# Design review: an antibody Fv against bacterial PhnA

Target, the PhnA protein: MVVKDSNGNQLNDGDSVSVIKDLSPKGAPTIKRGTKVKIRLTDNEEEVEGKVNGSMMVLRVEFLKKL

Starting Fv: VH: QVQLVQSGAEVKKPGASVKVSCETSGYKFTSAVISWVRQAPGHGLEWMGWINPALGKTNYAQKLQGRVTMTTDTSTSTAYMELRSLRSDDTAVYYCARAASETGTMHYWGQGTLVTVSS VL: DIQMTQSPSSVSASVGDRVTITCRASQGVSDHLAWFQHKPGKAPKLLIYAADLLESGVPSRFSGSGSGTDFTLTISSLQPEDFATYYCQQLKDNPLTFGQGTRLEIK

Computed backbone of the complex, before any changes:
Amino acid sequence: MVVKDSNGNQLNDGDSVSVIKDLSPKGAPTIKRGTKVKIRLTDNEEEVEGKVNGSMMVLRVEFLKKL
Amino acid sequence: QVQLVQSGAEVKKPGASVKVSCETSGYKFTSAVISWVRQAPGHGLEWMGWINPALGKTNYAQKLQGRVTMTTDTSTSTAYMELRSLRSDDTAVYYCARAASETGTMHYWGQGTLVTVSS
Amino acid sequence: DIQMTQSPSSVSASVGDRVTITCRASQGVSDHLAWFQHKPGKAPKLLIYAADLLESGVPSRFSGSGSGTDFTLTISSLQPEDFATYYCQQLKDNPLTFGQGTRLEIK
Repeated sequence: MVVKDSNGNQLNDGDSVSVIKDLSPKGAPTIKRGTKVKIRLTDNEEEVEGKVNGSMMVLRVEFLKKL
Repeated sequence: QVQLVQSGAEVKKPGASVKVSCETSGYKFTSAVISWVRQAPGHGLEWMGWINPALGKTNYAQKLQGRVTMTTDTSTSTAYMELRSLRSDDTAVYYCARAASETGTMHYWGQGTLVTVSS
Repeated sequence: DIQMTQSPSSVSASVGDRVTITCRASQGVSDHLAWFQHKPGKAPKLLIYAADLLESGVPSRFSGSGSGTDFTLTISSLQPEDFATYYCQQLKDNPLTFGQGTRLEIK
């Protein structure tokens, strides 16, 4: 299973990504474009986990760019 | 793989309550939002509310405020929706959905639970 | 509350036709707009999200466009399995309202 960012670049555990647009999670503050997140892979190739504003969140890879 | 499995169909009388369960698997339960949607026969989809398990926060549709309670049990990765003071127009199929944390988009759905409210 | 109004309420079409369905929000919702297909006895199926992103596993004949208040779902060449009811949903602000639905029927 290969997990890829919005540009098709492979993502791995411990990579840093940036968010490519403002996101509006439910019950949590807006995630601004450019926010950096250190990620862990999941069992789903379309998603990664990362800590954002102190909370672990599942983030879809199409909104992420590998740094 | 993400899965949501809902409890079975229910038949209730007006004035009763119903509690629908939504057991999740394939992801970390507290890292996403659970939304509830219903569809009455002959009607469109109606958003009921969401619950954020990590924060314990909820938001309910105004027309249901005071009659609906959404809860979770993190030890069993299960979300619940309770609707009280049932009326015949609460007859519907009730769905839970796992929403993307960052947008609220409902990518994964439970199979639906038919609740029939009749005299 | 943000109201979502779909047009048309129903459409009759033949296999192979191009169909467009529109969705108008009463306030701007940026690109926070999803489209769903719903068939009796099945859970709703996500087709398009963030206004124009195709959900994994959804055929490329489905496409979405728009931002702000005006959005369009297009089916470029209808297939027999596309006869269903279609809903838009805004995800900008609570309550996360659906449109009233558009019923797509075989002609």

Binder residues carry the prefix HC (heavy chain) or LC (light chain), and unprefixed residues belong to the target. Numbering runs sequentially along each chain.

The site combines a loop from K21 to A28 with a largely hydrophobic patch formed by M57, V58, L59 and F63, bordered by the charged E46, E47, R60 and E62. In the starting design, HC CDR2 lies against K26 and G27, HC CDR3 reaches both loop and patch, and LC CDR2 covers F63.

All structures and outcomes here are computed predictions, and none has been measured. Each variant is compared with the baseline, the best design up to that point, and its mutations carry forward only where stated.

## 1. HC G104D + HC Y108F

HC G104D + HC Y108F scores below the starting design. The aspartate forms a salt bridge with K26, but LC L96 loses its packing against that lysine. The phenylalanine, lacking a hydroxyl, gives up the hydrogen bond to N44. Either mutation could be responsible.

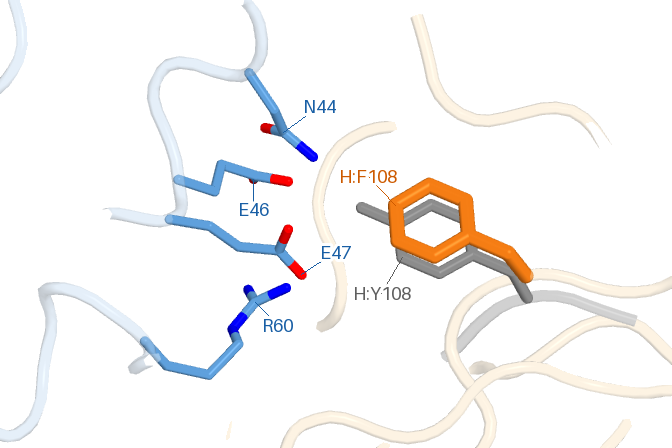
HC Y108F near N44, E46, E47 and R60, with the old side chain in gray, the new one in orange and target residues in blue. These views use one predicted model apiece and draw its polar contacts as dashes; the text counts only contacts that most of the models share.

## 2. HC S101Q

HC S101Q is predicted to strengthen binding greatly and becomes the baseline. In CDR3, serine packs against M57 and hydrogen-bonds to the V58 backbone. Glutamine keeps that bond, packs against V58 and adds a backbone-to-backbone bond with K26. Its longer side chain probably lets it cover hydrophobic surface while satisfying a polar partner.

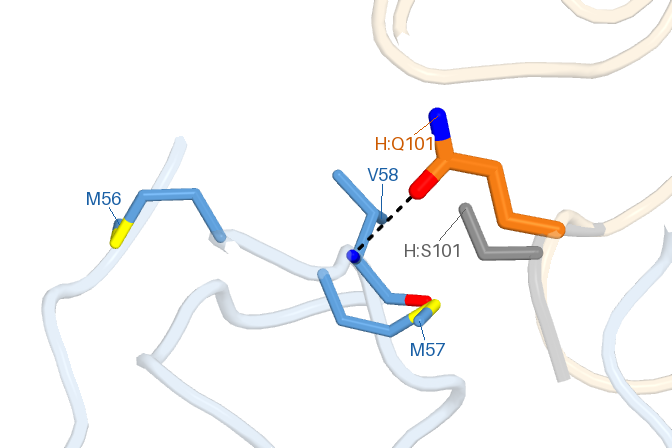
HC S101Q with M56, M57 and V58.

## 3. HC L55Y + HC G104A

With HC L55Y + HC G104A, the modelled interaction gets much weaker. Tyrosine trades leucine's contact with G27 for packing on A28 and a hydrogen bond to target S55, while alanine rests against K26. Meanwhile, HC K57 and HC Q101 lose their bonds to the G27 and V58 backbones. Added bulk at either position may displace the binder.

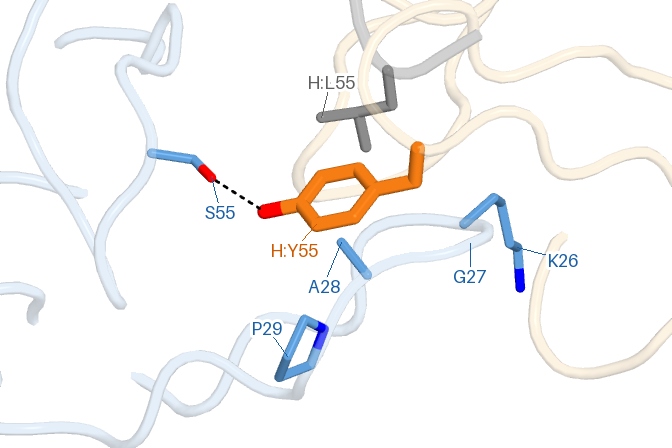
HC L55Y with target K26, G27, A28, P29 and S55.

## 4. LC L91E

LC L91E is predicted to be tolerated, scoring about level with the baseline, and is not kept. This CDR3 position bonds to K26 through its backbone, which glutamate does just as leucine does. The new charge forms no salt bridge with the target.

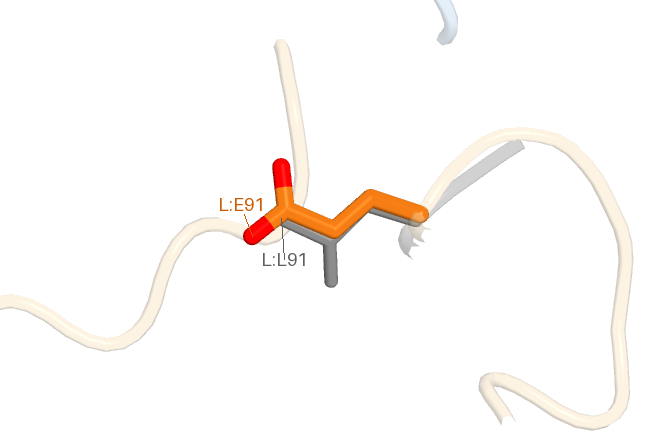
The LC L91E side chains, with no target residue close enough to draw.

## 5. HC S31R

HC S31R is computed to be favorable and joins HC S101Q in the baseline. Arginine preserves this CDR1 position's packing on V58, extends it to T42 and forms salt bridges with D43 and E49. HC K28 loses its own bridge to E49, but a long cation reaching both acids appears to more than compensate.

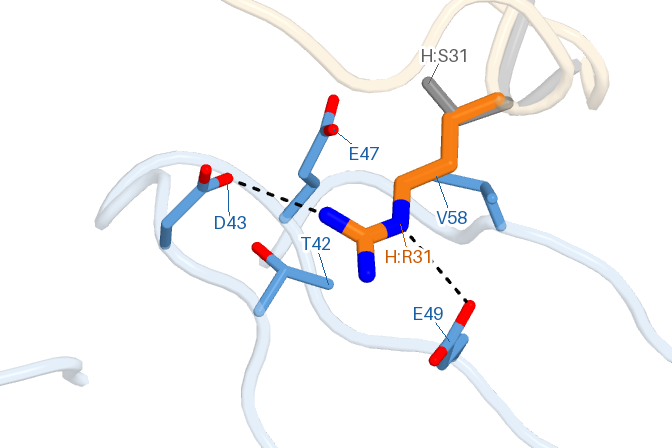
HC S31R among T42, D43, E47, E49 and V58.

## 6. HC A100L

HC A100L scores far below the baseline. Alanine only grazes R60, whereas leucine packs against it. In exchange, HC H107 loses its packing on R60 and HC Q101 its packing on V58. The larger side chain seems to crowd its CDR3 neighbors.

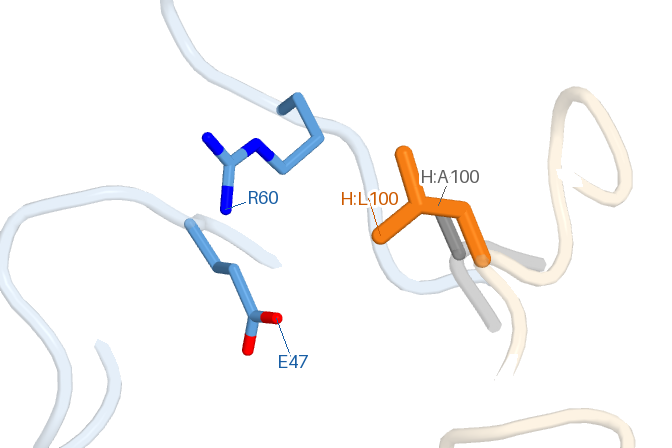
HC A100L beside E47 and R60.

## 7. LC L91I

LC L91I leaves predicted binding essentially unchanged, so leucine stays. The similarly sized isoleucine retains the backbone bond to K26. HC T103 also gains a backbone bond to that lysine, without evident benefit.

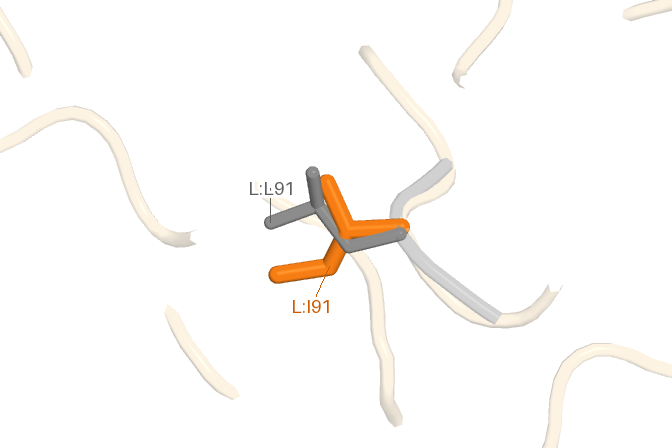
LC L91I, with no target residue within drawing range.

## 8. HC W50K

HC W50K is predicted to be severely damaging. The CDR2 tryptophan packs against K26 and G27, while the lysine variant cannot be placed reliably on the target. Losing a broad aromatic surface and putting a positive charge near K26 are both plausible causes, though there are no dependable contacts to confirm them.

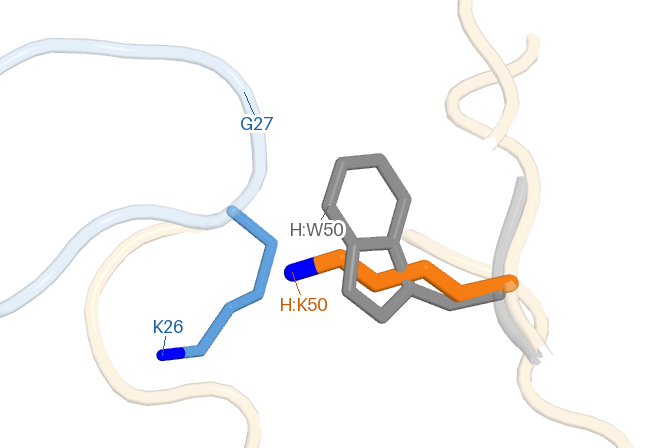
HC W50K laid onto the baseline pose, with K26 and G27.

## 9. LC L91V

LC L91V is predicted to weaken binding. The backbone bond to K26 persists, so the contacts do not explain the drop. Valine is shorter than leucine, isoleucine and glutamate, and may support the surrounding binder structure less well.

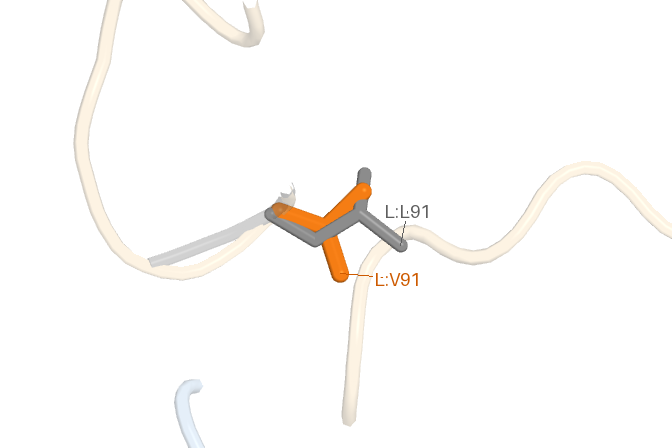
LC L91V, with no target residue near enough to show.

## 10. LC L96R

The modelled interaction gets far weaker with LC L96R. Leucine at this CDR3 position lies against K26, and the arginine variant yields no trustworthy binding geometry. As with HC W50K, a cation replaces a nonpolar neighbor of the target lysine, which suggests repulsion or a poor fit.

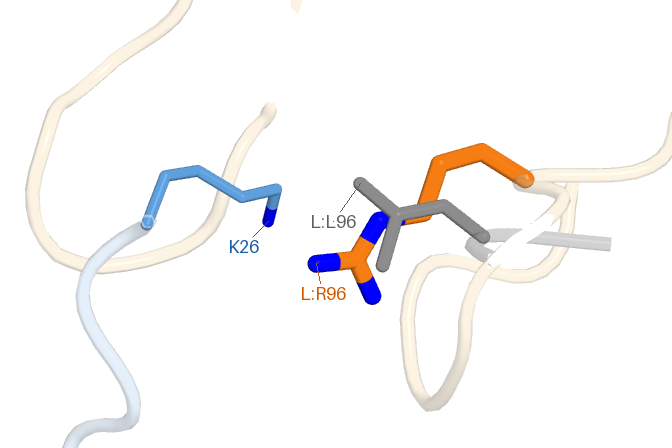
LC L96R next to K26.

## 11. LC Y49M + LC L91V

LC Y49M + LC L91V is computed to be strongly unfavorable. Methionine keeps the framework tyrosine's packing on E62 but loses its hydrogen bond there and its contact with F63. Valine still bonds to K26 through its backbone. Farther away, HC R31 lets go of T42 and D43, and HC Q101 stops packing on V58. Because LC L91V alone costs less, methionine probably adds to the damage in this pairing.

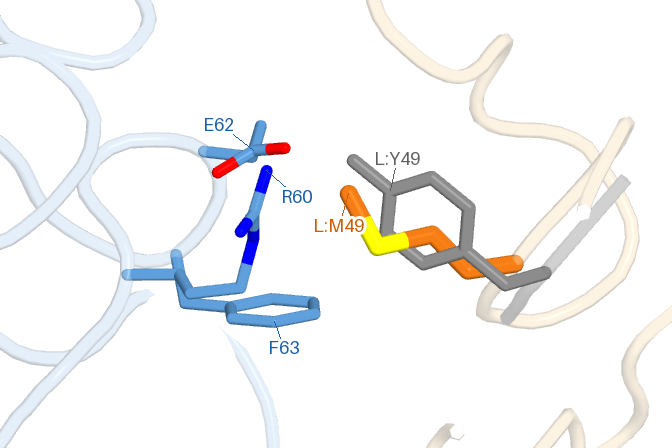
LC Y49M with R60, E62 and F63.

## 12. HC Q101L

HC Q101L is predicted to weaken binding sharply. Leucine keeps the backbone bond with K26 and packs against M57, but loses both the packing on V58 and the hydrogen bond to its backbone. A hydrocarbon side chain cannot make that bond, which suggests that glutamine's value lies in its combined polar and nonpolar hold on V58.

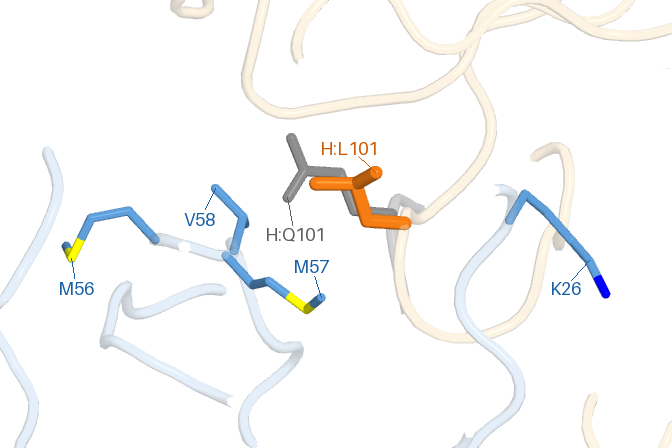
HC Q101L with K26, M56, M57 and V58.

## 13. LC L91G

LC L91G scores far below the baseline. The backbone bond to K26 again survives, but HC Q101 loses its packing on V58. The series suggests that size matters here, since glutamate and isoleucine suffice, valine falls short and glycine fares worst. The side chain may brace the binding loops, and glycine would also add flexibility.

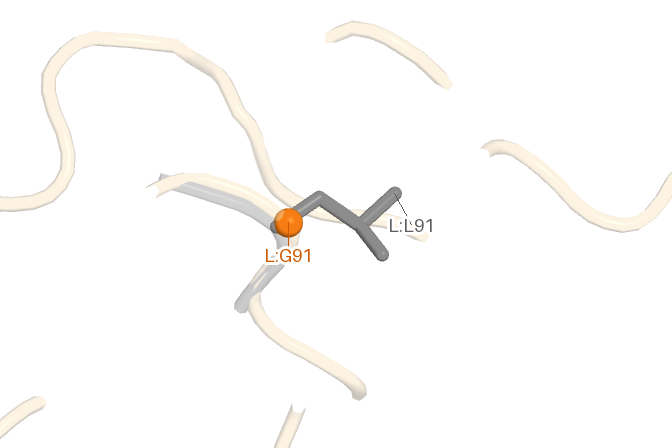
LC L91G, with no target residue close enough to appear.

## 14. HC E102D + LC K92S

HC E102D + LC K92S is predicted to be advantageous, and both mutations enter the baseline. The shorter aspartate keeps glutamate's packing on L23, L59, R60 and F63, along with its bonds to the S24 and R60 backbones. In LC CDR3, lysine only brushes S24 and K26, whereas serine bonds to S24 through its backbone.

The gain comes despite LC H32 losing its bonds to D22 and S24, and HC Q101 its bond to K26. A snugger acid or less positive charge near K26 could be the reason, but neither mutation is tested alone.

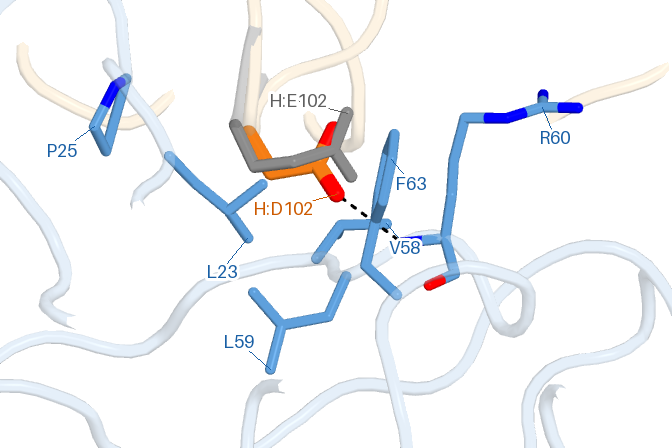
HC E102D among L23, P25, V58, L59, R60 and F63.

## 15. HC R98A + HC Q101N

HC R98A + HC Q101N is computed to be unfavorable. Alanine removes the CDR3 salt bridge to E47. Asparagine holds V58 as glutamine does but no longer packs on M57. The contact of HC A100 with R60 and the bond from LC S92 to S24 also disappear. The cost of the missing charge cannot be separated from that of the shorter amide.

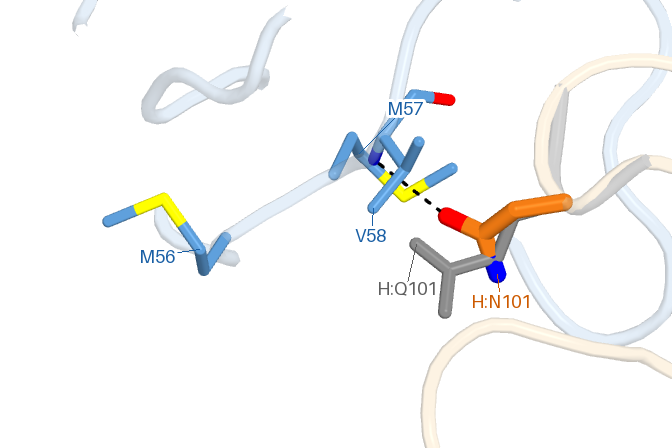
HC Q101N beside M56, M57 and V58.

## 16. LC Y49S

LC Y49S scores about level with the baseline and is not adopted. Serine scarcely reaches E62, giving up tyrosine's hydrogen bond there and its packing on E62 and F63. HC D102 also loses contact with F63, while LC L53 gains packing on E62, perhaps compensating. The tyrosine seems to contribute less than its contacts imply.

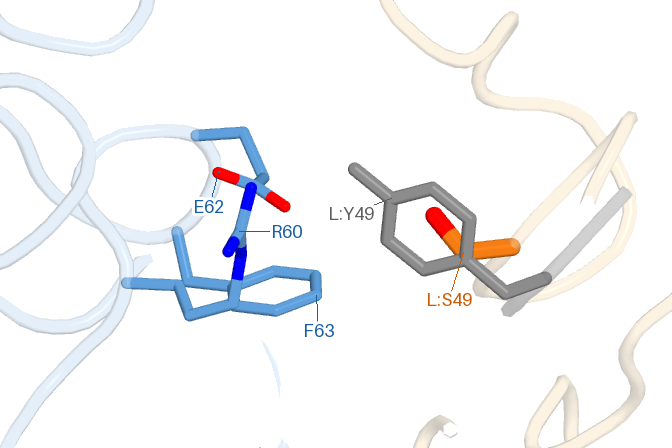
LC Y49S near R60, E62 and F63.

## 17. HC T103Q

HC T103Q makes the modelled interaction much weaker. Threonine packs against F63, but glutamine leaves that ring and only skims S24 and K26. HC R31 also loses T42 and D43, and HC L55 loses G27. The compact, branched threonine may help seat CDR3 in a way that the other heavy-chain loops depend on.

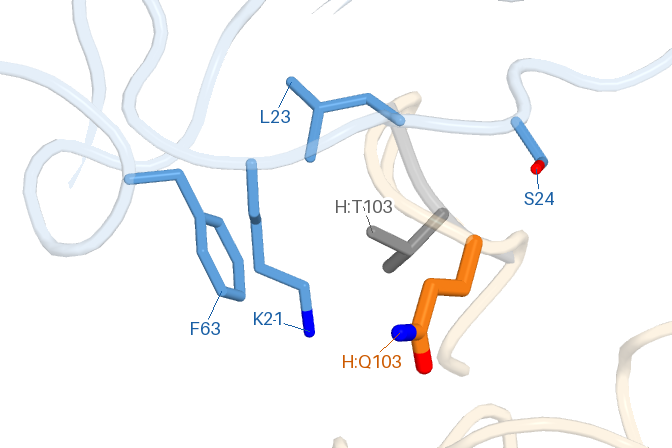
HC T103Q with K21, L23, S24 and F63.

## 18. LC Y49L

LC Y49L is predicted to be neutral, and the baseline stands. Leucine packs on E62 and F63 without tyrosine's hydrogen bond, and HC D102 loses its F63 contact. Together with the serine variant, this suggests that neither the ring nor its bond to E62 is essential in this baseline.

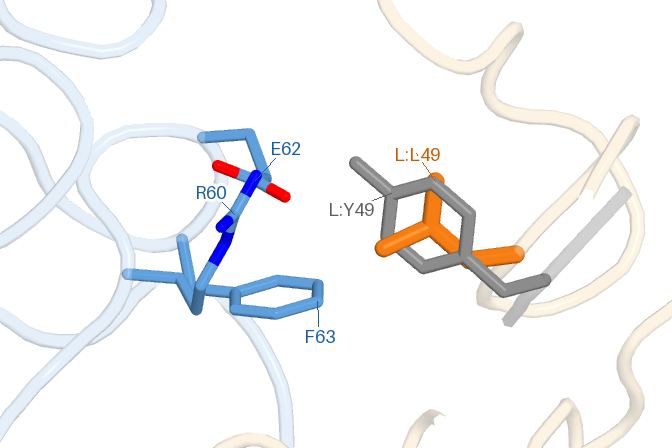
LC Y49L beside R60, E62 and F63.

## The final design

The best design carries HC S31R + HC S101Q + HC E102D + LC K92S. It scores far above the starting Fv, and its interface is predicted with confidence.

Final Fv: VH: QVQLVQSGAEVKKPGASVKVSCETSGYKFTRAVISWVRQAPGHGLEWMGWINPALGKTNYAQKLQGRVTMTTDTSTSTAYMELRSLRSDDTAVYYCARAAQDTGTMHYWGQGTLVTVSS VL: DIQMTQSPSSVSASVGDRVTITCRASQGVSDHLAWFQHKPGKAPKLLIYAADLLESGVPSRFSGSGSGTDFTLTISSLQPEDFATYYCQQLSDNPLTFGQGTRLEIK

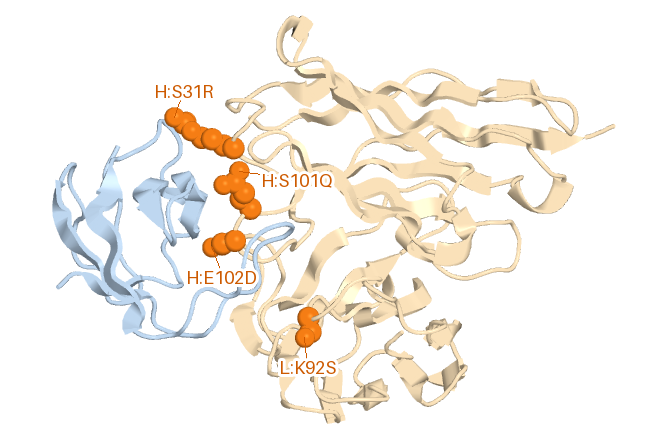
The final complex, with PhnA in pale blue, the Fv in pale orange and side chains that differ from the start as orange spheres.

## What PhnA wants from a binder

The predictions favor an interface built around HC CDR3. It does best with a small residue at HC 100, a glutamine at HC 101 that both packs on V58 and bonds to its backbone, and a compact threonine at HC 103 against F63. Aspartate at HC 102 spans the target's loop and hydrophobic patch, and is favored together with serine at LC 92.

Positive charge is favored at the acidic edge, where HC R31 pairs with D43 and E49. HC R98 pairs with E47, though its contribution is not isolated. Around K26, the predictions favor nonpolar packing from HC W50 and LC L96. LC 91 appears to need a side chain of roughly leucine's size, while LC 49 accepts tyrosine, leucine or serine.

The changes to avoid are cations in place of the residues packing on K26, added bulk at HC 100 or HC 103, leucine at HC 101 and small residues at LC 91. Both variants replacing HC G104 score below their baselines, although each carries a second mutation. Even a mutation that adds a contact is often computed to be unfavorable when it loosens the hold of HC Q101 on V58.